Target, a DUF2190 domain-containing protein from a Vulcanimicrobiota bacterium: MPPAGTFILVNGAVANPMYVTLDQLQKMRPISITQKVSGHGILTVTGVALPAVINLAQPTVTGGTDTSPSAYACVTGLSSQTAIVAFPEFERSFGGKLVLLAYLINGKPPKTGAATLIVQGDASGGRFIEGVTHILIVQPSPSP

Starting design, a 90-residue minibinder: SDEDDLSDEEKLAIRLFMEVQRSAAQLPTDAARRRQLTRVADQAFDLMGDLPKKVRRAIARRLRESLARVDKKLHPVIRKIIRRLEAADQ

The predicted pose of the binder on its target:
Amino acid sequence: MPPAGTFILVNGAVANPMYVTLDQLQKMRPISITQKVSGHGILTVTGVALPAVINLAQPTVTGGTDTSPSAYACVTGLSSQTAIVAFPEFERSFGGKLVLLAYLINGKPPKTGAATLIVQGDASGGRFIEGVTHILIVQPSPSP
Amino acid sequence: SDEDDLSDEEKLAIRLFMEVQRSAAQLPTDAARRRQLTRVADQAFDLMGDLPKKVRRAIARRLRESLARVDKKLHPVIRKIIRRLEAADQ
């Protein structure tokens, strides 16, 4: 059985649900940021933009041009920790913060799993999801 | 019983494998949906490798239990996945 956290299922509101491997992440465009994460100190992380990973699965969410203001990603890690990242958070029209699946933390692999969720600008560690295994793309019904 | 002894990692593998059948695809035909389910299942088998016998049995049991809630036109693909899980016991 392969090591837990070496692959990520991307499914939900996508046309091409898929497993994404650490090898695939390491071949994508790397981004590095440095920020303080409450409970973890100052971290320099390197990873892949969450929207780039989501785009591999071809999201079917709807909205305006290059925006999907009602869509979100539900990101779950190895300990069943879950956080939500709304699509507007990383969309350029709404500020374009960096949301990363980081495979390097302070120059080393994460202590738990292969990829850690890092949300640029978070003052709390509540969205520091270690060992990401599942990204569920959700767009609520059009009723609202 | 076998599931009472599953580690946290084994439970996670079962959960992620079961997500295969719930992977949504907005495709226009039943044939396209069956091909998509087959493709994602094949990837899951390739990535997870030789699953422990107790994990394969747990997945097969859950897939059988889910058939009543799944479109019957997907049943042949799901039964093929179940047979593949069970055949690895040989």

The target site combines strand residues, including F7, L9, N11, Y19, T133 and H134, with loops around M1 and P17. The binder meets it with helix 1, helix 2 and the loop that follows. Every structure and outcome here is computed, and nothing is measured. Each mutant alters the best design so far and is compared with it.

## Mutant 1

Does A44->V/P52->L favour binding or disfavour it?

Prediction: Disfavours it. In the starting binder, A44 on helix 2 rests against target Y19, and loop residue P52 against target M1. The mutant cannot be placed reliably. Valine may crowd the tyrosine, or the loop may miss proline's rigidity.

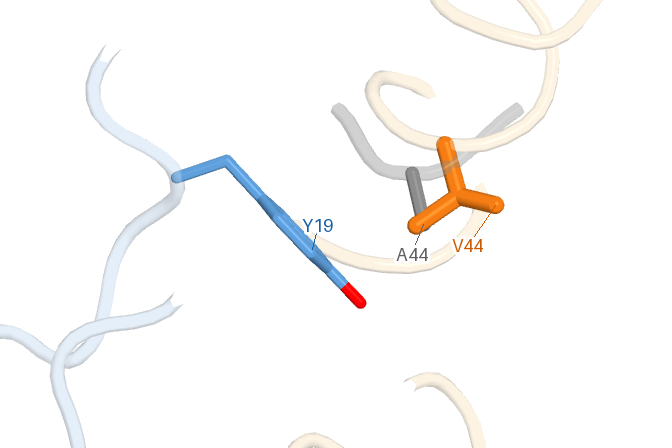
A44->V beside target Y19, overlaid on the earlier pose, with the old side chain gray, the new one orange and target residues blue. These views use one predicted model apiece and draw its polar contacts as dashes; the discussion ignores those that don't recur across predictions.

## Mutant 2

With E10->Q/A44->G, would the binder hold the target more firmly?

Prediction: Yes, more firmly, and both changes stay. Binder position 10, on helix 1, grazes target M1 before and after, while G44 only brushes target Y19. Some contacts vanish, including binder L16's backbone hydrogen bond to that tyrosine, so the contacts do not explain the gain.

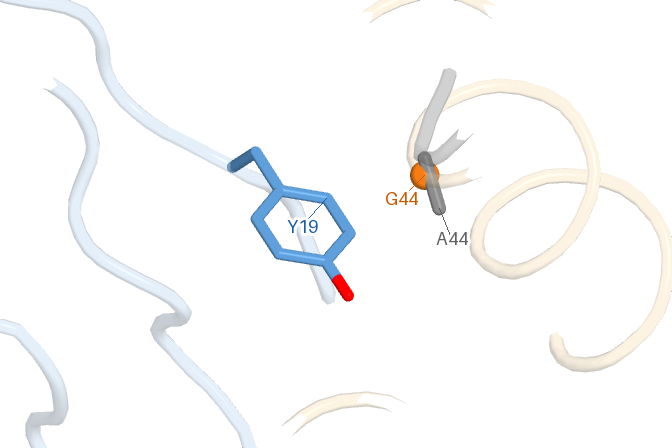
A44->G beside target Y19.

## Mutant 3

After L16->F/E19->V, does the binder attach better?

Prediction: No, far less well, with no dependable pose. On helix 1, L16 lies against target F7 and L9, while E19 touches target H134 and shares a backbone hydrogen bond with target N11. Phenylalanine may be too bulky, and valine suits helices poorly.

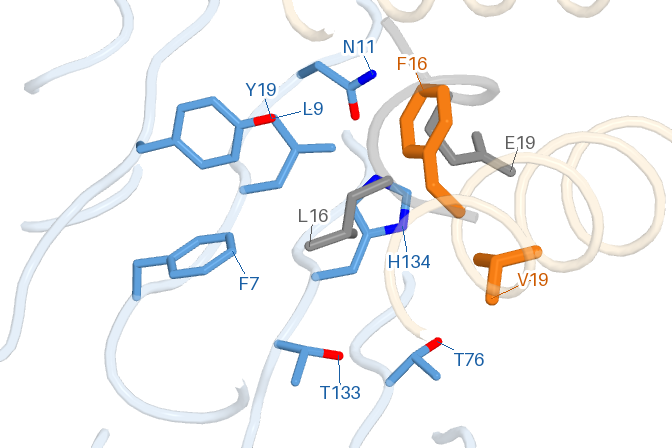
L16->F/E19->V among target F7, L9, N11 and H134.

## Mutant 4

Does F45->L help binding or hinder it?

Prediction: Hinders it. Neither side chain at this helix 2 position keeps steady contact with the target. Binder E19 and V20 even gain contacts, with target L9 and Y19 respectively. The cause may lie in the binder's own packing.

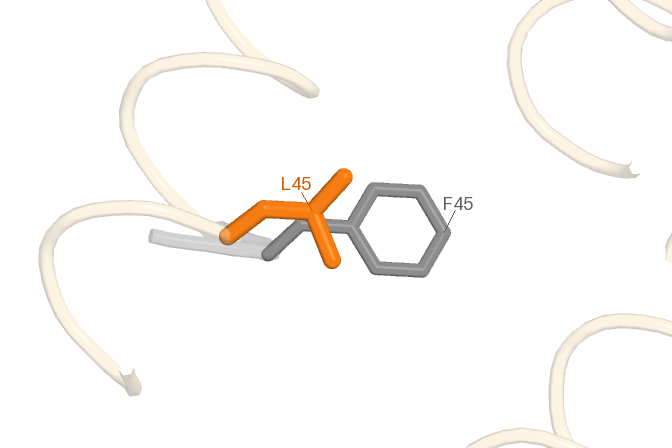
F45->L, with no target residue near enough to draw.

## Mutant 5

Would Q10->N/A25->W give a firmer hold?

Prediction: No, a much weaker one, and the placement becomes uncertain. Both sit on helix 1, where Q10 skims target M1 and A25 has no lasting target contact. Such marginal contacts leave the loss unexplained.

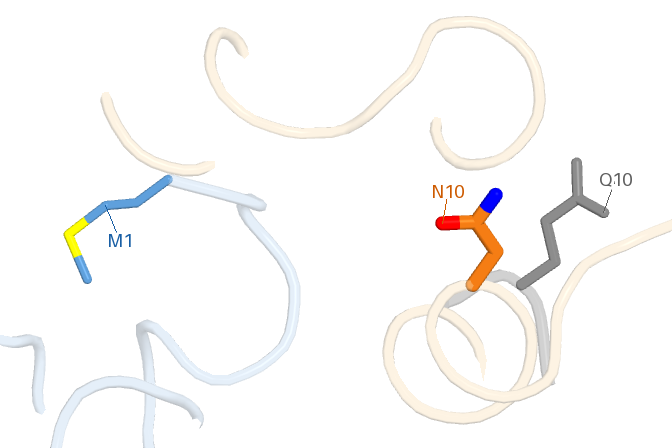
Q10->N near target M1.

## Mutant 6

Does the binder attach better after K11->R/L47->V?

Prediction: Yes, it attaches better, and both changes are kept. Binder position 11, on helix 1, remains out of steady contact. On helix 2, V47 retains leucine's contacts with target F7 and Y19 and adds T21. Binder V20 now meets target L9, P17 and Y19, while binder E19 loses target N11 and H134. Shorter valine may let the helices settle differently, though neither change is tested alone.

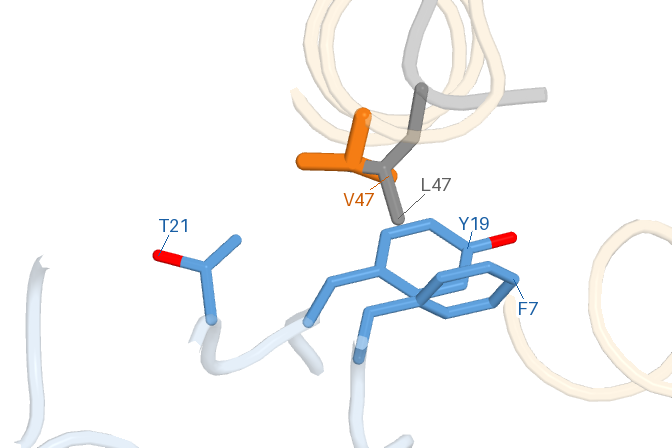
L47->V beside target F7, Y19 and T21.

## Mutant 7

Does A24->S/R35->E favour binding or disfavour it?

Prediction: Strongly disfavours it. A24 on helix 1 and R35 on helix 2 lightly touch target P17 and N16 respectively, and their replacements lose that touch. Helix 2 gains other contacts with those residues, but binder V20 loses its hydrophobic partners, suggesting an unhelpful shift in pose.

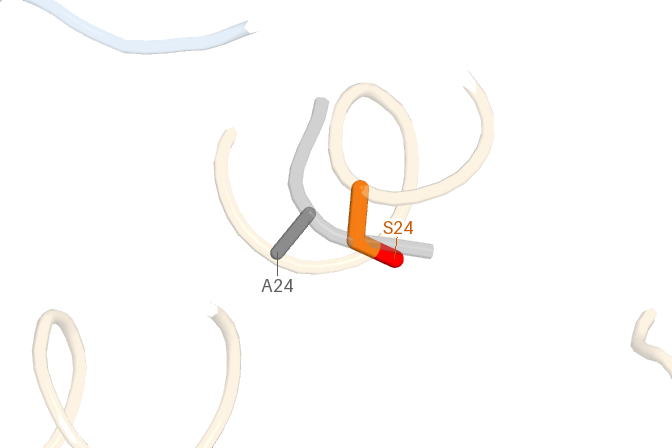
A24->S, with the old binder overlaid on the new pose and no target residue near enough to draw.

## Mutant 8

With R39->L/L51->N, would the binder grip more firmly?

Prediction: No, far less firmly, and no clear pose emerges. R39 on helix 2 skirts target N16, P17 and M18, and loop residue L51 leans on target M1. Leucine cannot make arginine's side-chain hydrogen bonds, and polar asparagine is probably a poor partner for methionine.

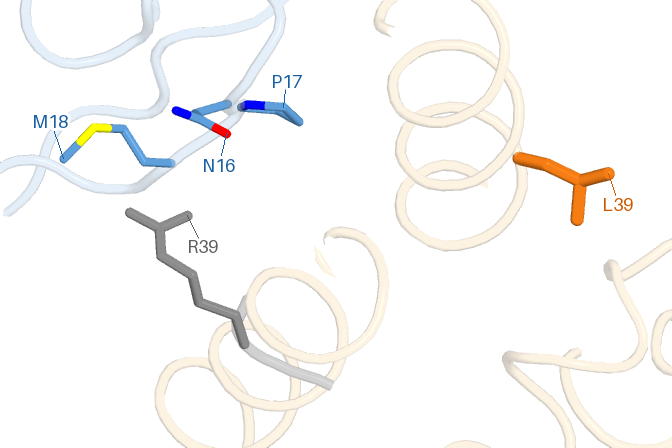
R39->L near target N16, P17 and M18, overlaid on the earlier pose.

## Mutant 9

Is attachment better after Q36->L/G49->F?

Prediction: No, it is much poorer, with no trustworthy placement. Q36 on helix 2 brushes target A15, N16 and P17, and loop residue G49 brushes target P2. That target loop may prefer a polar neighbour, or the binder's loop may need glycine's flexibility.

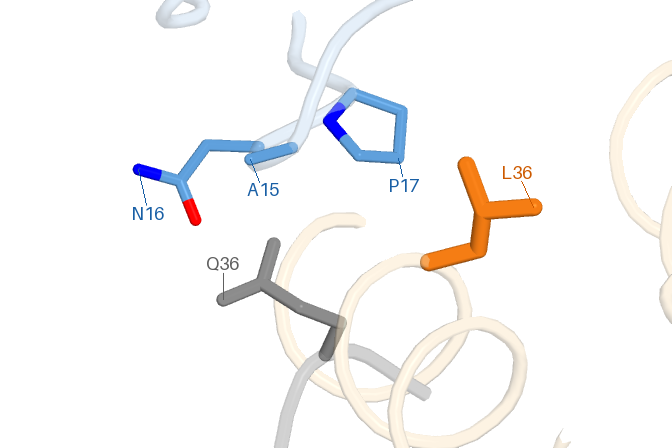
Q36->L near target A15, N16 and P17, overlaid on the earlier pose.

## Mutant 10

Does Q36->L/L51->I favour binding or disfavour it?

Prediction: Greatly disfavours it, again leaving the pose unresolved. The pair removes the amide beside target N16 and reshapes the side chain against target M1. Q36->L has now fared badly with different partners, which raises suspicion without establishing blame.

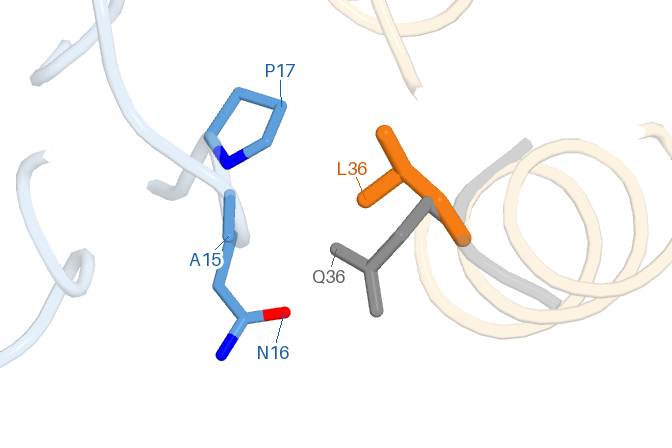
Q36->L beside target A15, N16 and P17, overlaid on the earlier pose.

## Mutant 11

Would the binder hold more firmly with E9->M/V20->M?

Prediction: No, far less firmly, without a settled pose. On helix 1, E9 contacts target M1, P3 and A4, hydrogen bonding to the A4 backbone. Methionine cannot replace that bond, and at position 20 it may overfill valine's space between target L9, P17 and Y19.

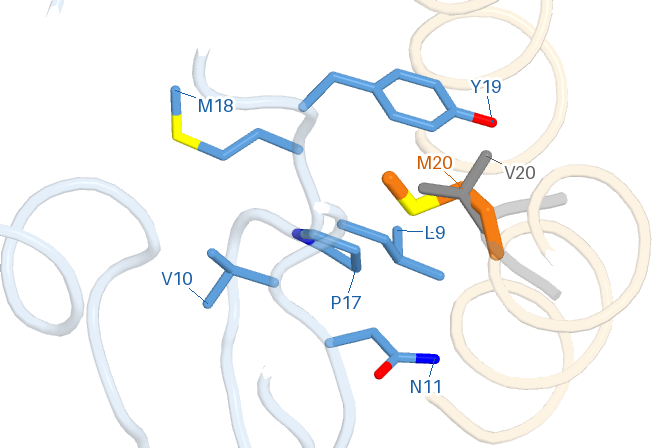
V20->M among target L9, P17 and Y19.

## Mutant 12

After L51->I alone, does the binder attach better?

Prediction: No, much less well, and its position becomes unreliable. Isoleucine is as large and hydrophobic as leucine but branches nearer the backbone, so shape seems to matter in this loop against target M1. This change could by itself account for mutant 10.

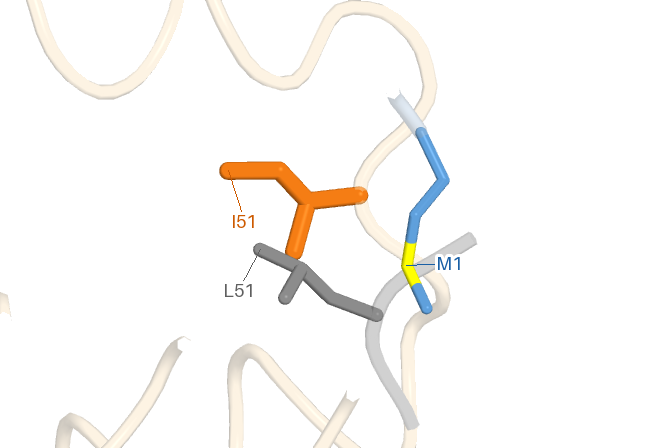
L51->I beside target M1.

## Mutant 13

Does Q43->E strengthen binding or weaken it?

Prediction: Weakens it sharply, with no credible pose. Q43 on helix 2 lies against target Y19 and hydrogen bonds to its backbone. Glutamate has nearly the same shape but is charged and lacks the amide donor, so it probably cannot keep that bond.

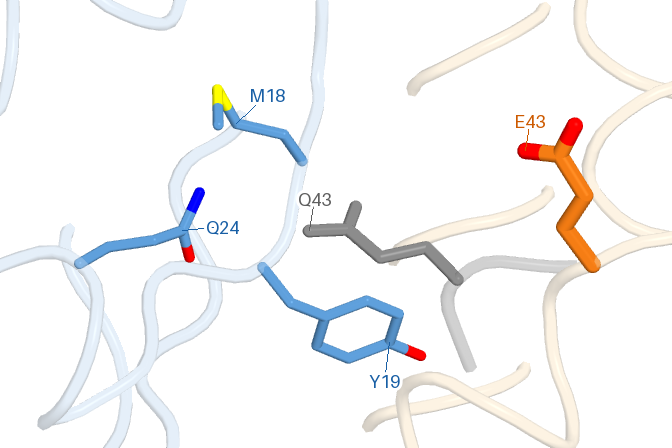
Q43->E near target M18, Y19 and Q24, overlaid on the earlier pose.

## Mutant 14

With S23->A/M48->S, would the hold be firmer?

Prediction: No, much looser, and the pose is in doubt. S23 on helix 1 hydrogen bonds to target N11 and touches P17, while M48 on helix 2 covers target F7 and Y19. Losing the hydroxyl, the hydrophobic cover, or both could be responsible.

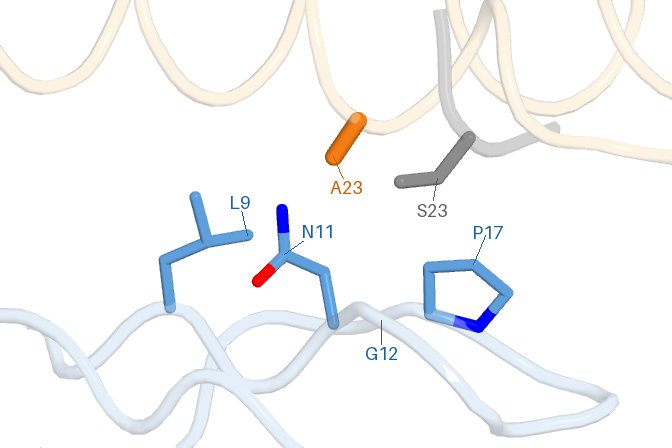
S23->A near target L9, N11, G12 and P17.

## Mutant 15

Does the binder attach better after Q43->A/V47->Y?

Prediction: No, far less well, and it cannot be placed with confidence. Alanine, like glutamate, lacks Q43's donor for the target Y19 backbone. Tyrosine may also be too large for V47's niche among target F7, Y19 and T21.

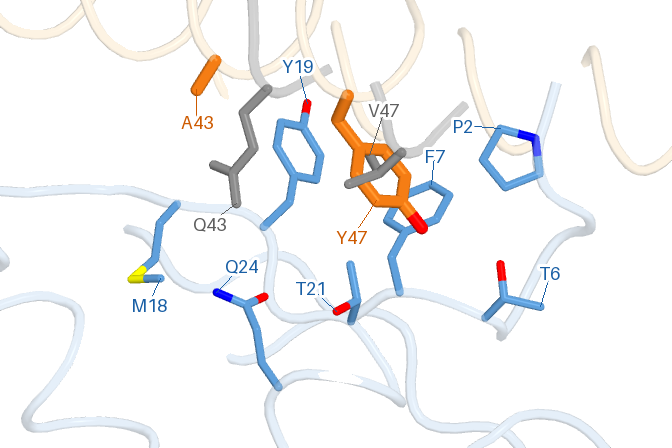
Q43->A/V47->Y near target F7, M18, Y19 and T21.

## Mutant 16

Does E9->M/L16->I favour binding or disfavour it?

Prediction: Heavily disfavours it, leaving no definite pose. Binder E9 again gives up the carboxylate that bonds to the target A4 backbone. Binder L16 now nestles against target L9 and H134, where isoleucine's different branching may fit poorly.

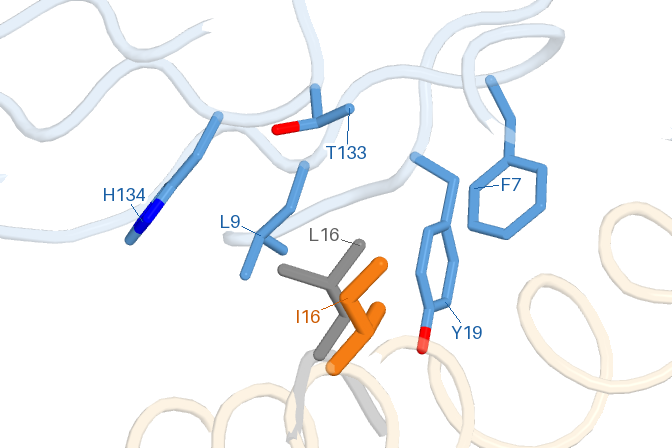
L16->I near target F7, L9 and H134, overlaid on the earlier pose.

## Mutant 17

Would L16->V/F17->V make the binder hold more firmly?

Prediction: No, far less firmly, with uncertain placement. Valine may fall short of leucine's partners, target L9 and H134. Binder F17 only grazes target Y19, but adjacent valines could also unsettle helix 1.

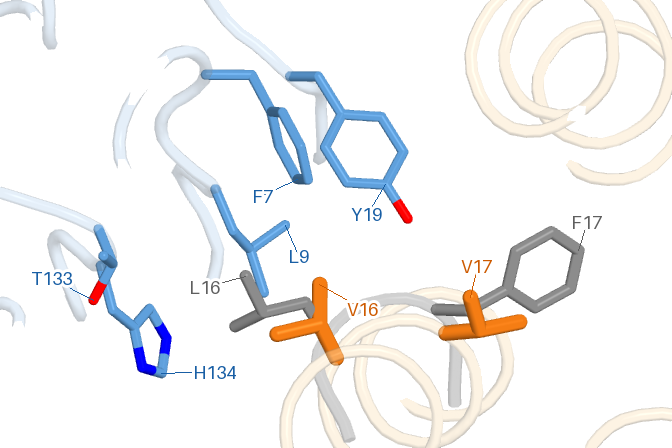
L16->V/F17->V near target F7, L9 and Y19, overlaid on the earlier pose.

## Mutant 18

After V20->A, does the binder attach better?

Prediction: Yes, far better, and the change is kept. Alanine still touches target L9 but gives up P17 and Y19. Binder E19 regains its backbone hydrogen bond with target N11, binder S23 bonds to the target G12 backbone, and binder V40 meets target Y19. A smaller, helix-friendly residue plausibly lets its neighbours seat better.

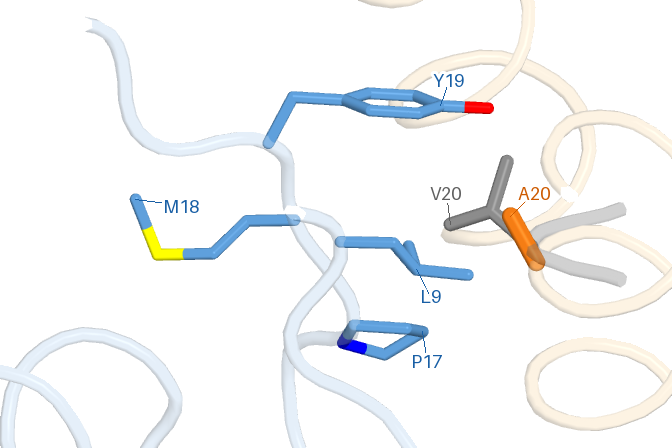
V20->A near target L9, P17 and Y19.

## Mutant 19

Does A20->I/D50->V favour binding or disfavour it?

Prediction: Strongly disfavours it, with no convincing pose. Isoleucine puts bulk back beside target L9, which may crowd the interface. Loop residue D50 shares a backbone-to-backbone hydrogen bond with target M1. Valine could make that bond too, but might reshape the loop.

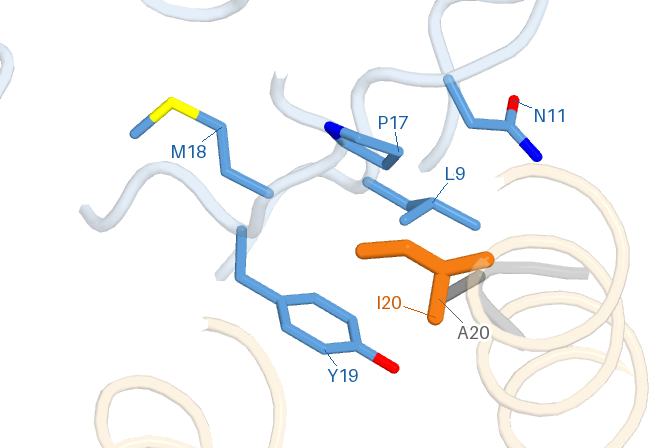
A20->I among target L9, N11, P17 and Y19.

## What this target wants

The best design overall is mutant 18, carrying E10->Q/K11->R/V20->A/A44->G/L47->V. It is predicted to bind far better than the start, with a confidently modelled interface.

Final design: SDEDDLSDEQRLAIRLFMEAQRSAAQLPTDAARRRQLTRVADQGFDVMGDLPKKVRRAIARRLRESLARVDKKLHPVIRKIIRRLEAADQ

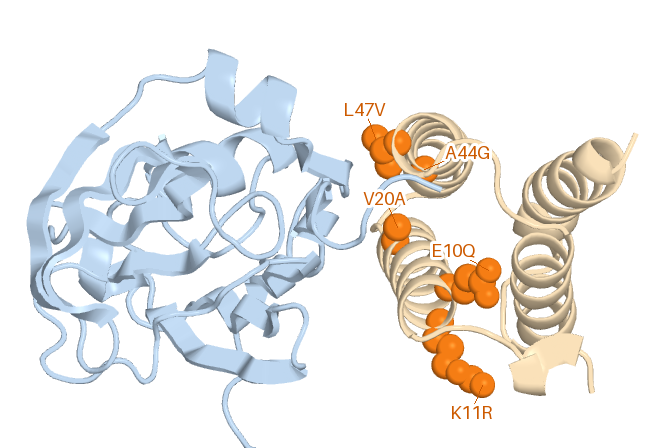
The whole final complex, with the target pale blue, the binder pale orange and side chains that differ from the start as orange spheres.

The predictions favour closely fitted hydrophobic side chains over the target's strands: binder L16 against target F7, L9 and H134, and binder V47 and M48 against target F7 and Y19. They favour small residues at binder positions 20 and 44, and leucine at 51 against target M1.

Around these they favour hydrogen-bonding side chains. Binder Q43 bonds to the target Y19 backbone, E9 to the A4 backbone, S23 to N11 and the G12 backbone, Q36 to N16, and R39 to the P17 backbone.

The firmest lessons come from single changes: prefer alanine to valine at binder position 20, and avoid glutamate at 43, isoleucine at 51 and leucine at 45. Paired changes argue more tentatively against bulk at 20, 44 and 47, replacing L16, or stripping away the polar side chains.